The target is a Dabb family protein from Desulfomicrobiaceae, or possibly one domain of it. The site combines a helical surface with the neighbouring strand, and the binder is a 118-residue nanobody.

Target sequence: MIGHIVMWTLKPEVDGKSAAENAAVMKSMLDALPTAIDVIQDFHVSTRMMATNMEVEVLLFSTFATEEDLDAYQRHPEHQKCVDFIRSVVASRKFVDYHF

Starting nanobody: EVQLVESGGGLVQPGGSLRLSCTASGMIFDTKVMGWYRQAPGNQRELAATITDYKYAIYADSVKGRFTISRDKNTVYLQMNSLKPEDTAVYYCHLLRSSSGFSRARYWGQGTQVTVSS

Modelled complex:
Amino acid sequence: MIGHIVMWTLKPEVDGKSAAENAAVMKSMLDALPTAIDVIQDFHVSTRMMATNMEVEVLLFSTFATEEDLDAYQRHPEHQKCVDFIRSVVASRKFVDYHF
Amino acid sequence: EVQLVESGGGLVQPGGSLRLSCTASGMIFDTKVMGWYRQAPGNQRELAATITDYKYAIYADSVKGRFTISRDKNTVYLQMNSLKPEDTAVYYCHLLRSSSGFSRARYWGQGTQVTVSS
Repeated sequence: MIGHIVMWTLKPEVDGKSAAENAAVMKSMLDALPTAIDVIQDFHVSTRMMATNMEVEVLLFSTFATEEDLDAYQRHPEHQKCVDFIRSVVASRKFVDYHF
Repeated sequence: EVQLVESGGGLVQPGGSLRLSCTASGMIFDTKVMGWYRQAPGNQRELAATITDYKYAIYADSVKGRFTISRDKNTVYLQMNSLKPEDTAVYYCHLLRSSSGFSRARYWGQGTQVTVSS
């Protein structure tokens, strides 16, 4: 089993939209991916951090059966559309991929 | 309990149109993702279209330009134009709830038959 966690911070404003507005759009796009990408097992996106010692505005938690499934997810056309939007609004990205 | 009620299926000639609707009821006041899957005989169930609260939509390549998904709160619609025989399938309403924590809940309708033939 593979875990895939990503944490983003967003630019304060892009094209008249705030970080909070762009976080909501980003979460909406990511939340649709399990309907289109069969290799996703668990999948959760949050914009509501309870507590953190890091700057995090959007968090993704996801799981996959194998490394090949994670690669298929990352290459999937619907995922690439999300990446294109995220690149336009993201300030920083950190991730961890792990076995469990 | 969450229930999904589909309507709008039927028999139509090639090139025709149908409009499917599905209403979610029960203890779901903040639905995130709704859509339609379809299953032809002998095939696996596949995504036709899905839409989020923010009206972000994903379409299968086979239906792009012909099908339009829309939603109003907990009701999702699928306008199917320029129907082809290969669109013949049972269409299932689908709801994906993003729950707190790390679990997801998927709900399915009973399905509505769409038949496209001469």

Residues are numbered sequentially along each chain, not by an antibody scheme. All structures and shifts in binding described here are computed, and none has been checked by experiment.

At the outset, the nanobody's CDR2 and nearby framework lie along the target helix bearing Ser28, Ala32 and Thr35, while CDR3 reaches Pro34 and the strand from Gln41 to His44. Each variant is made from the best design so far, the baseline, and compared with it.

Thr52→Tyr + Ser100→His + Phe102→Val scores far below the starting design. No reliable complex emerges, so the new contacts are unknown. Thr52 had hydrogen-bonded to target Ser28 and rested against Ala32, Ser100 had grazed target His44, and Phe102 had met target Phe61. Tyrosine may be too large so close to the helix, but the three changes cannot be separated.

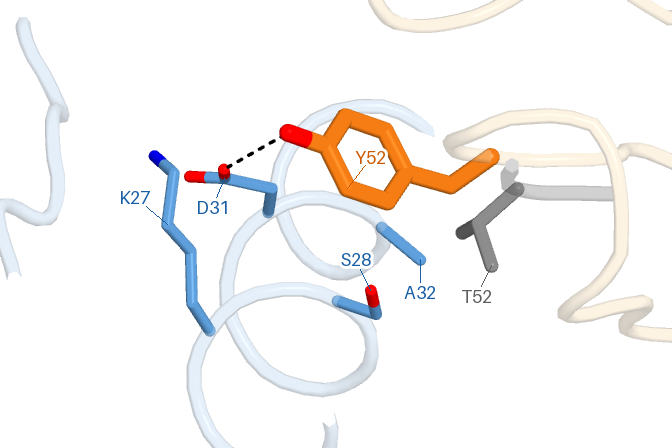
Thr52→Tyr beside target Lys27, Ser28, Asp31 and Ala32, with the old side chain gray, the new one orange and the target's residues blue. Here and below, any dashes link polar atoms that lie close in one sampled model; the text follows the consensus of the predictions, so the two can differ.

With Thr31→Asp in CDR1, computed binding goes up. The threonine had no lasting contact, whereas the aspartate just reaches target Lys27, whose positive charge plausibly favors it. Elsewhere, the nanobody's Ser98 gains a hydrogen bond to the target's own Asp31, and Arg104 loses one to the backbone of target Gln41. This variant becomes the baseline.

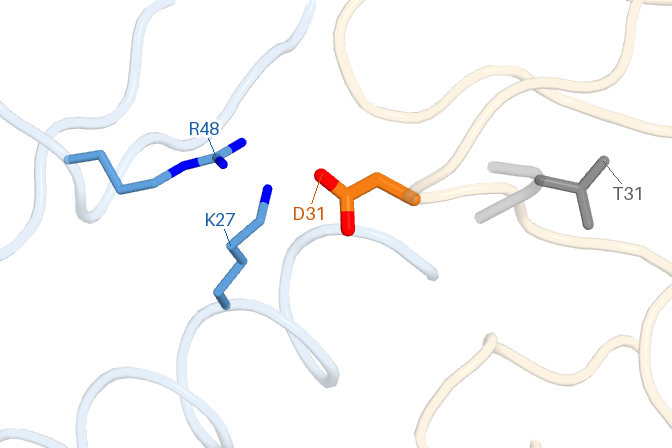
Thr31→Asp near target Lys27 and Arg48, with the old binder laid onto the new pose.

Tyr54→Asn + Ile58→Leu + Leu96→Phe is predicted to bind more weakly. Asn54 hydrogen-bonds to target Ser28, and Phe96 adds target Phe43 to the existing Pro34 contact. However, Leu58 keeps only Ala32 of the target residues isoleucine touched, giving up Ala36 and Glu78. The nanobody also moves, and Thr52 loses its bond to Ser28. The losses along the helix may outweigh the gains.

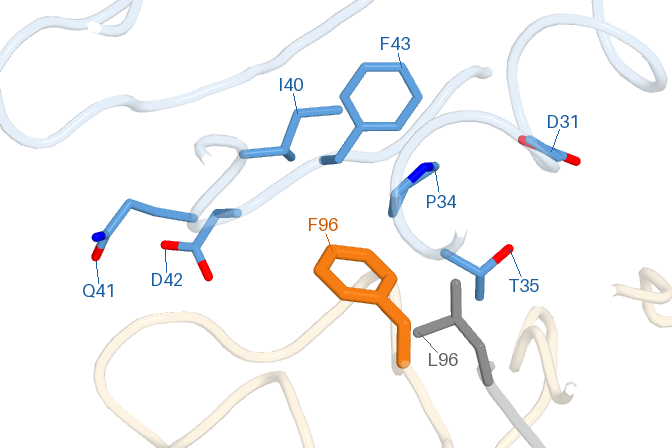
Leu96→Phe among target residues including Pro34, Thr35 and Phe43.

Thr52→Ser weakens the modelled interaction. Serine preserves the hydrogen bond to target Ser28 but no longer touches Ala32. Since it lacks only threonine's methyl group, that small nonpolar contact appears to matter.

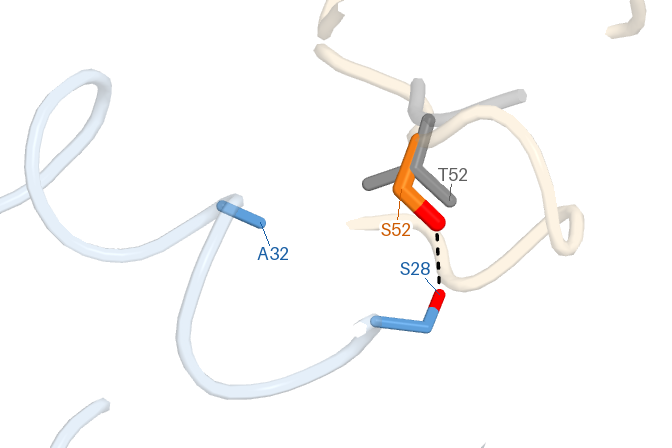
Thr52→Ser beside target Ser28 and Ala32.

Val33→Thr sends computed binding sharply down, leaving no dependable placement of the nanobody. This CDR1 valine sits against target Asp31, Ala32 and Thr35. Threonine has nearly the same shape but replaces a methyl with a hydroxyl, which is probably costly to bury there.

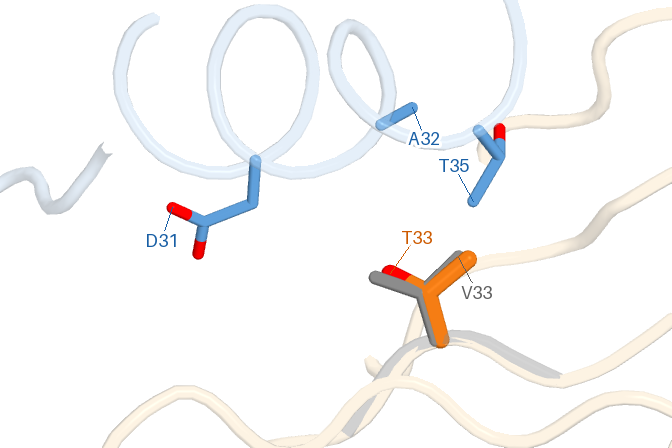
Val33→Thr by target Asp31, Ala32 and Thr35, with the variant laid onto the earlier design's pose.

Phe102→Ile scores about level with the baseline and is not kept. In this baseline the CDR3 phenylalanine only skims target Asp42, and isoleucine only skims His44, so one marginal contact replaces another.

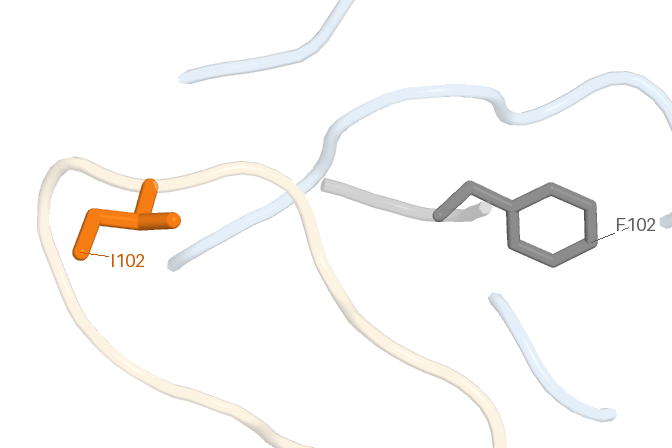
Phe102→Ile, with the old binder laid onto the new pose and no target residue close enough to draw.

For Thr50→His + Thr52→Val + Tyr56→Phe, predicted binding is much weaker, and the complex cannot be modelled with confidence. These CDR2 residues had covered the target helix, with Thr50 on Thr35, Thr52 bonded to Ser28, and Tyr56 on Met29 and Ala32. Valine cannot make that bond and histidine may crowd Thr35, though no single change can be blamed.

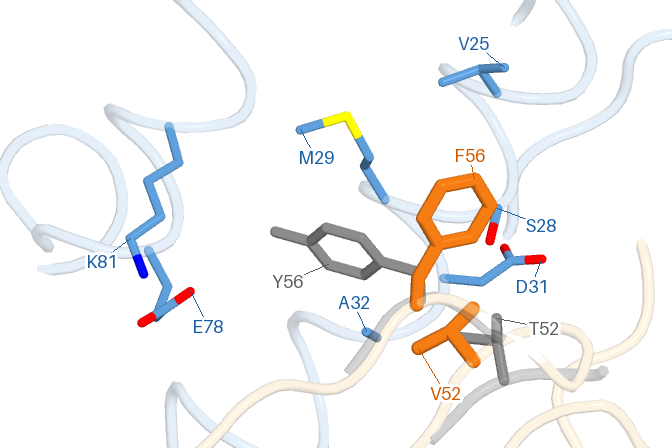
Tyr56→Phe and Thr52→Val near target Ser28, Met29 and Ala32, with the variant laid onto the earlier design's pose.

Tyr56→Leu falls far below the baseline and yields no trustworthy structure. The tyrosine lies over target Met29 and Ala32. Leucine is hydrophobic but has neither the broad ring nor the hydroxyl, so hydrophobicity alone seems insufficient.

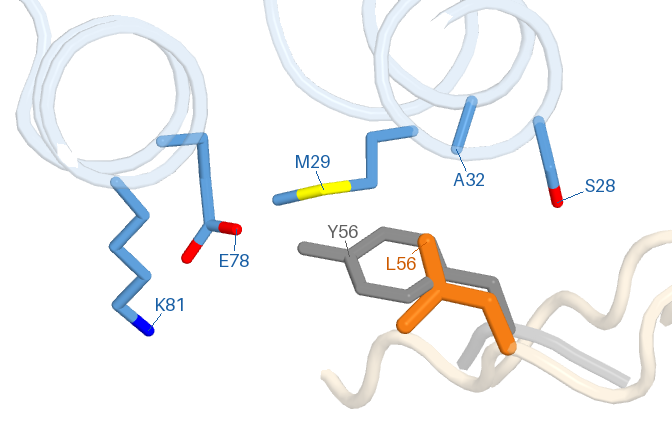
Tyr56→Leu near target Ser28, Met29, Ala32, Glu78 and Lys81.

Tyr54→Gly is predicted to bind more tightly. The tyrosine leaned on target Ser28, which glycine scarcely reaches. Meanwhile, the nanobody's Asp31 forms a salt bridge with target Lys27, despite nearing the target's similarly charged Asp31. Contacts from Tyr37 to target Thr35 and from Ser98 to target Asp31 are reduced. Removing the ring may let the loops settle more favorably, and Gly54 joins the baseline.

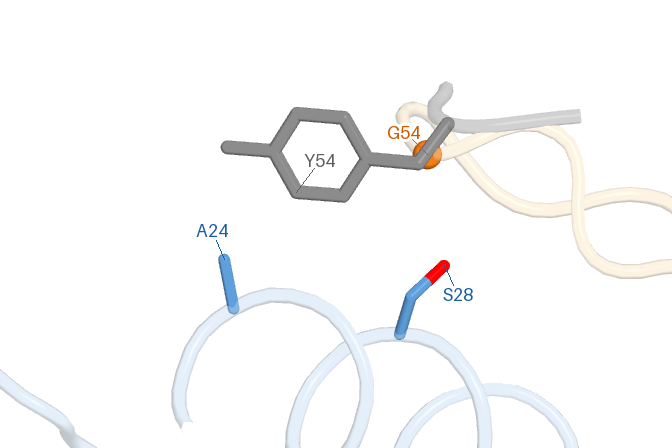
Tyr54→Gly beside target Ala24 and Ser28.

With Gly54→Trp + Tyr56→Phe + Phe102→Leu, the modelled interaction gets much weaker and no clear binding arrangement remains. Phe102 had no persistent contact to lose, which points tentatively to CDR2. There, tryptophan restores bulk near target Ser28, and position 56 loses its hydroxyl beside Ser28, Met29 and Ala32.

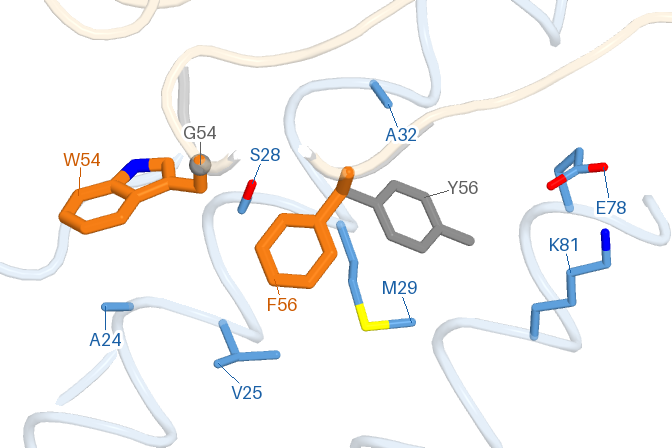
Tyr56→Phe and Gly54→Trp near target Ala24, Ser28, Met29 and Ala32, with the variant laid onto the earlier design's pose.

Ser98→Gln leaves computed binding essentially unchanged, and the baseline stands. The serine's backbone hydrogen-bonded to target His44, while the longer glutamine bonds to the side chain and backbone of target Asp31. The exchange of polar partners seems to be an even one.

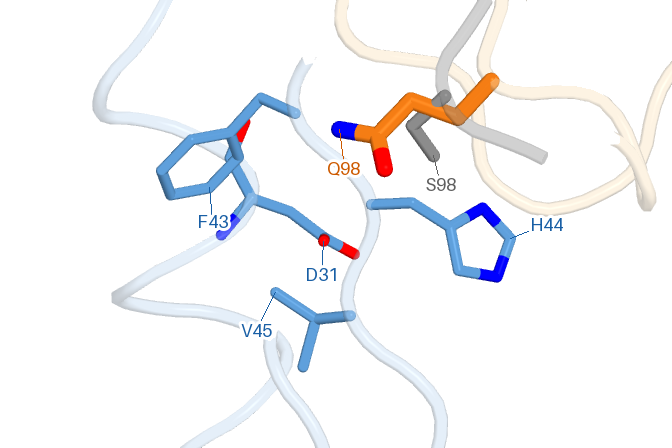
Ser98→Gln near target Asp31, Phe43, His44 and Val45.

Arg104→Ile scores much the same as the baseline and is set aside. Arginine hydrogen-bonded to the backbone of target Ile40 and Gln41. Isoleucine instead nestles against Pro34, Asp42 and Phe43, and the nanobody's Phe102 regains target Phe61. The new packing apparently offsets the lost bonds.

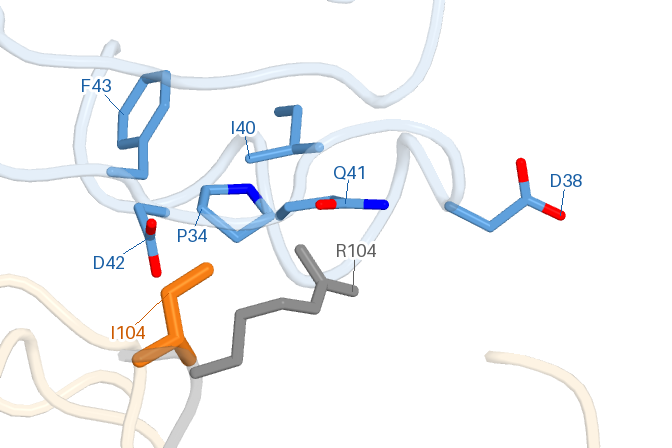
Arg104→Ile near target Pro34, Ile40, Gln41, Asp42 and Phe43.

Computed binding drops steeply for Gly54→Pro + Leu96→Lys + Ser98→Glu, with no credible complex to inspect. Lysine puts a charge where leucine met target Pro34 and Thr35. Glutamate, replacing the serine bonded to target His44, could repel target Asp31, and proline restricts the CDR2 backbone. Any of these might contribute.

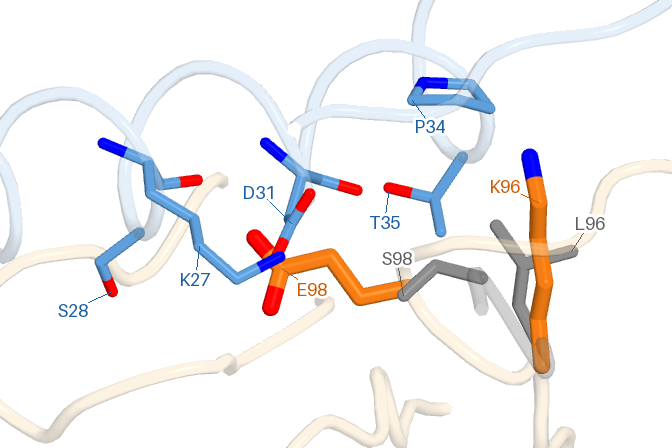
Ser98→Glu and Leu96→Lys near target Asp31, Pro34 and Thr35, with the variant laid onto the earlier design's pose.

Gly54→His + Tyr56→Arg + Gly101→Ser is predicted to bind far more weakly, and its position on the target is unresolved. The glycines had only brushed target Ser28 and His44, respectively. Losing the tyrosine over target Met29 and Ala32 is a plausible cause, given the result with leucine, but it is not isolated here.

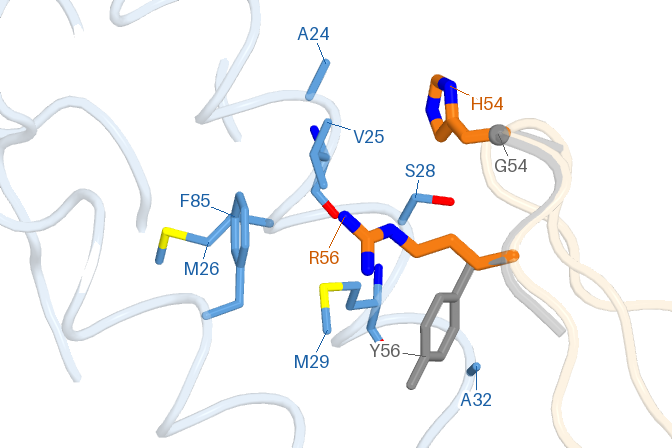
Tyr56→Arg and Gly54→His near target Ser28, Met29 and Ala32, with the variant laid onto the earlier design's pose.

Arg106→His lowers computed binding. This CDR3 arginine donates a hydrogen bond to the backbone of target Pro34. Histidine makes no lasting contact, probably because it is too short to span the gap.

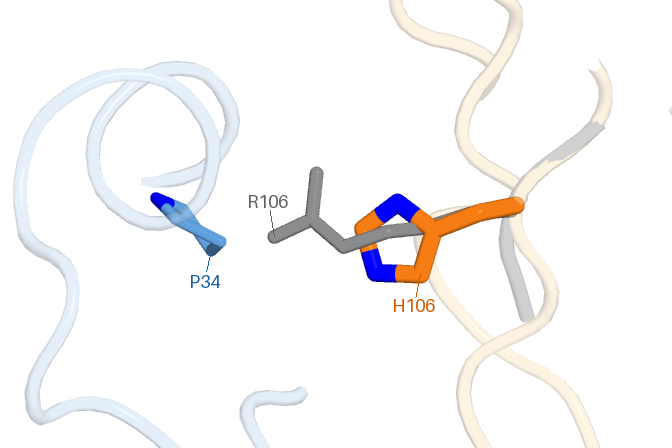
Arg106→His near target Pro34.

Asp30→Glu + Ala57→Thr + Arg104→Ile scores above the baseline. Glu30 comes just within reach of target Arg48, while position 57 stays clear of the target. Ile104 again trades backbone hydrogen bonds for nonpolar contact with target Pro34 and Phe43. New hydrogen bonds join Thr50 to target Thr35, and both Ser98 and the backbone of Phe102 to the backbone of target Phe43. Because Arg104→Ile alone made little difference, the gain seems to need at least one of the other changes. All three are carried forward.

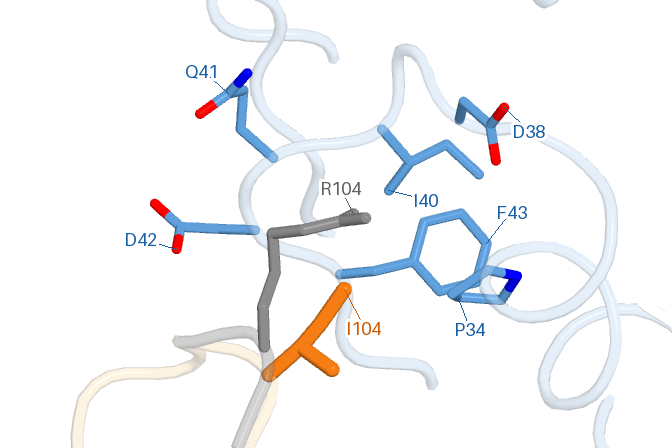
Arg104→Ile in this combination, near target Pro34, Ile40, Gln41 and Phe43.

The modelled interaction gets weaker with Phe102→Trp. Tryptophan still lies against target His44 and Phe61, but the backbone hydrogen bond to target Phe43 disappears. The larger ring may fit awkwardly beside the strand.

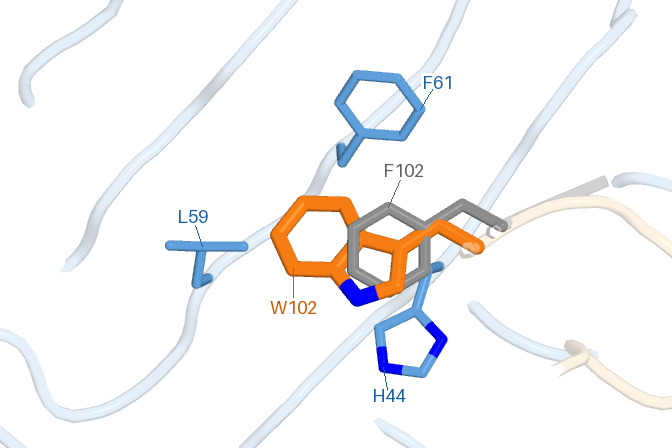
Phe102→Trp near target His44, Leu59 and Phe61.

Phe102→Ser makes no appreciable difference to computed binding and is not adopted. Serine gives up the contacts with target His44 and Phe61 and the backbone bond to Phe43, while Ile104 picks up target Asp42. Losing that bond therefore cannot by itself explain the tryptophan result, and this position seems to tolerate less bulk more readily than more.

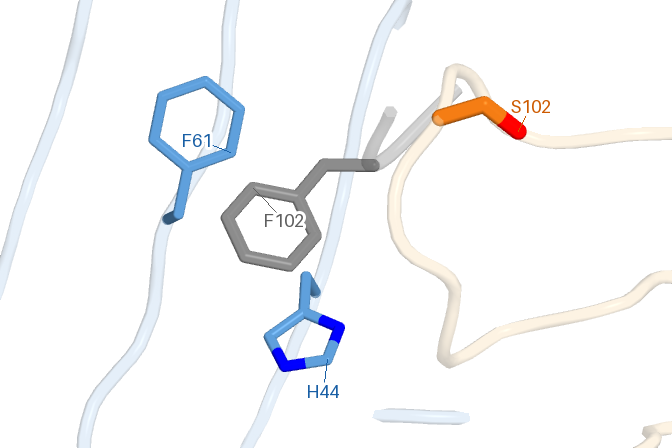
Phe102→Ser near target His44 and Phe61.

Val33→Thr + Lys55→Gly + Ser98→Ile scores below the baseline. Thr33 hydrogen-bonds to the backbone of target Asp31, and position 55 stays at the fringe of target Ser28. Ile98 touches target Phe43 but cannot make serine's side-chain hydrogen bond. Thr50 also loses its bond to target Thr35, and Ile58 its contact with target Ala36. Threonine at 33 can thus be accommodated in this setting, though the combination appears to loosen the fit along the helix.

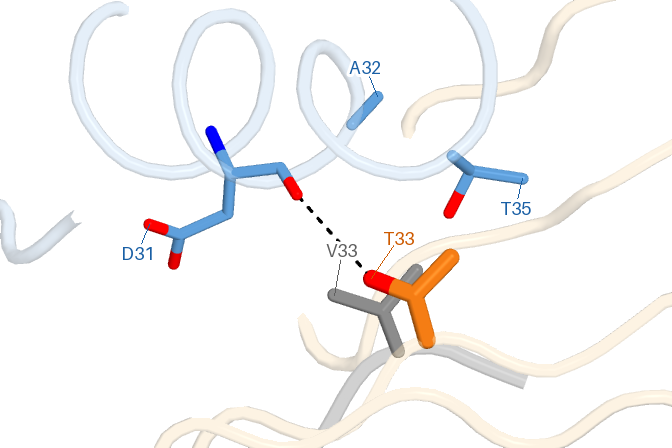
Val33→Thr in this combination, beside target Asp31, Ala32 and Thr35.

The best design overall carries Asp30→Glu + Thr31→Asp + Tyr54→Gly + Ala57→Thr + Arg104→Ile. It is predicted to bind much more tightly than the starting nanobody, with moderate confidence in the modelled interface.

Final nanobody: EVQLVESGGGLVQPGGSLRLSCTASGMIFEDKVMGWYRQAPGNQRELAATITDGKYTIYADSVKGRFTISRDKNTVYLQMNSLKPEDTAVYYCHLLRSSSGFSIARYWGQGTQVTVSS

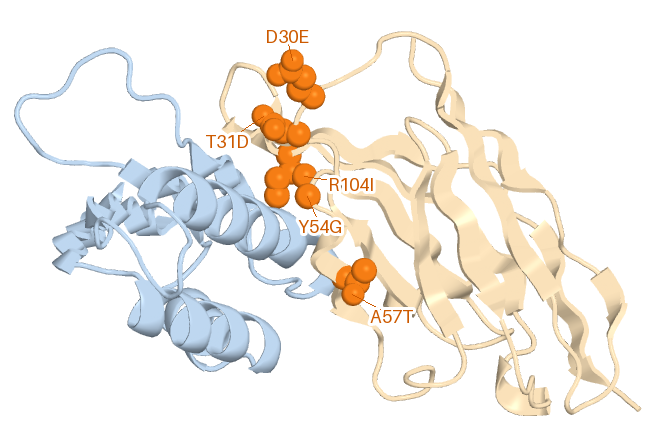
The whole final complex, with the target pale blue, the binder pale orange and the side chains that differ from the start as orange spheres.

The predictions favor a close, largely nonpolar fit along the target helix from Ser28 to Ala36. The best-supported nanobody residues are Val33, a small hydrophobic side chain against the helix; Thr52, with a hydroxyl for target Ser28 and a methyl for Ala32; and Tyr56, spread over target Met29 and Ala32. Tyr37, Leu47, Thr50 and Ile58 complete this surface around target Thr35 and Ala36, though none is tested alone. At its edge, the models prefer glycine at 54 and an acidic residue at 31, facing target Lys27.

In CDR3, they favor the long reach of Arg106 to the backbone of target Pro34, with Leu96 lying against the same proline. The strand-facing positions are more permissive: 98 accepts serine or glutamine, 104 arginine or isoleucine, and 102 phenylalanine, isoleucine or serine. The predictions argue against making 33 polar, trimming 52, replacing the tyrosine at 56, shortening 106 or enlarging 102 to tryptophan.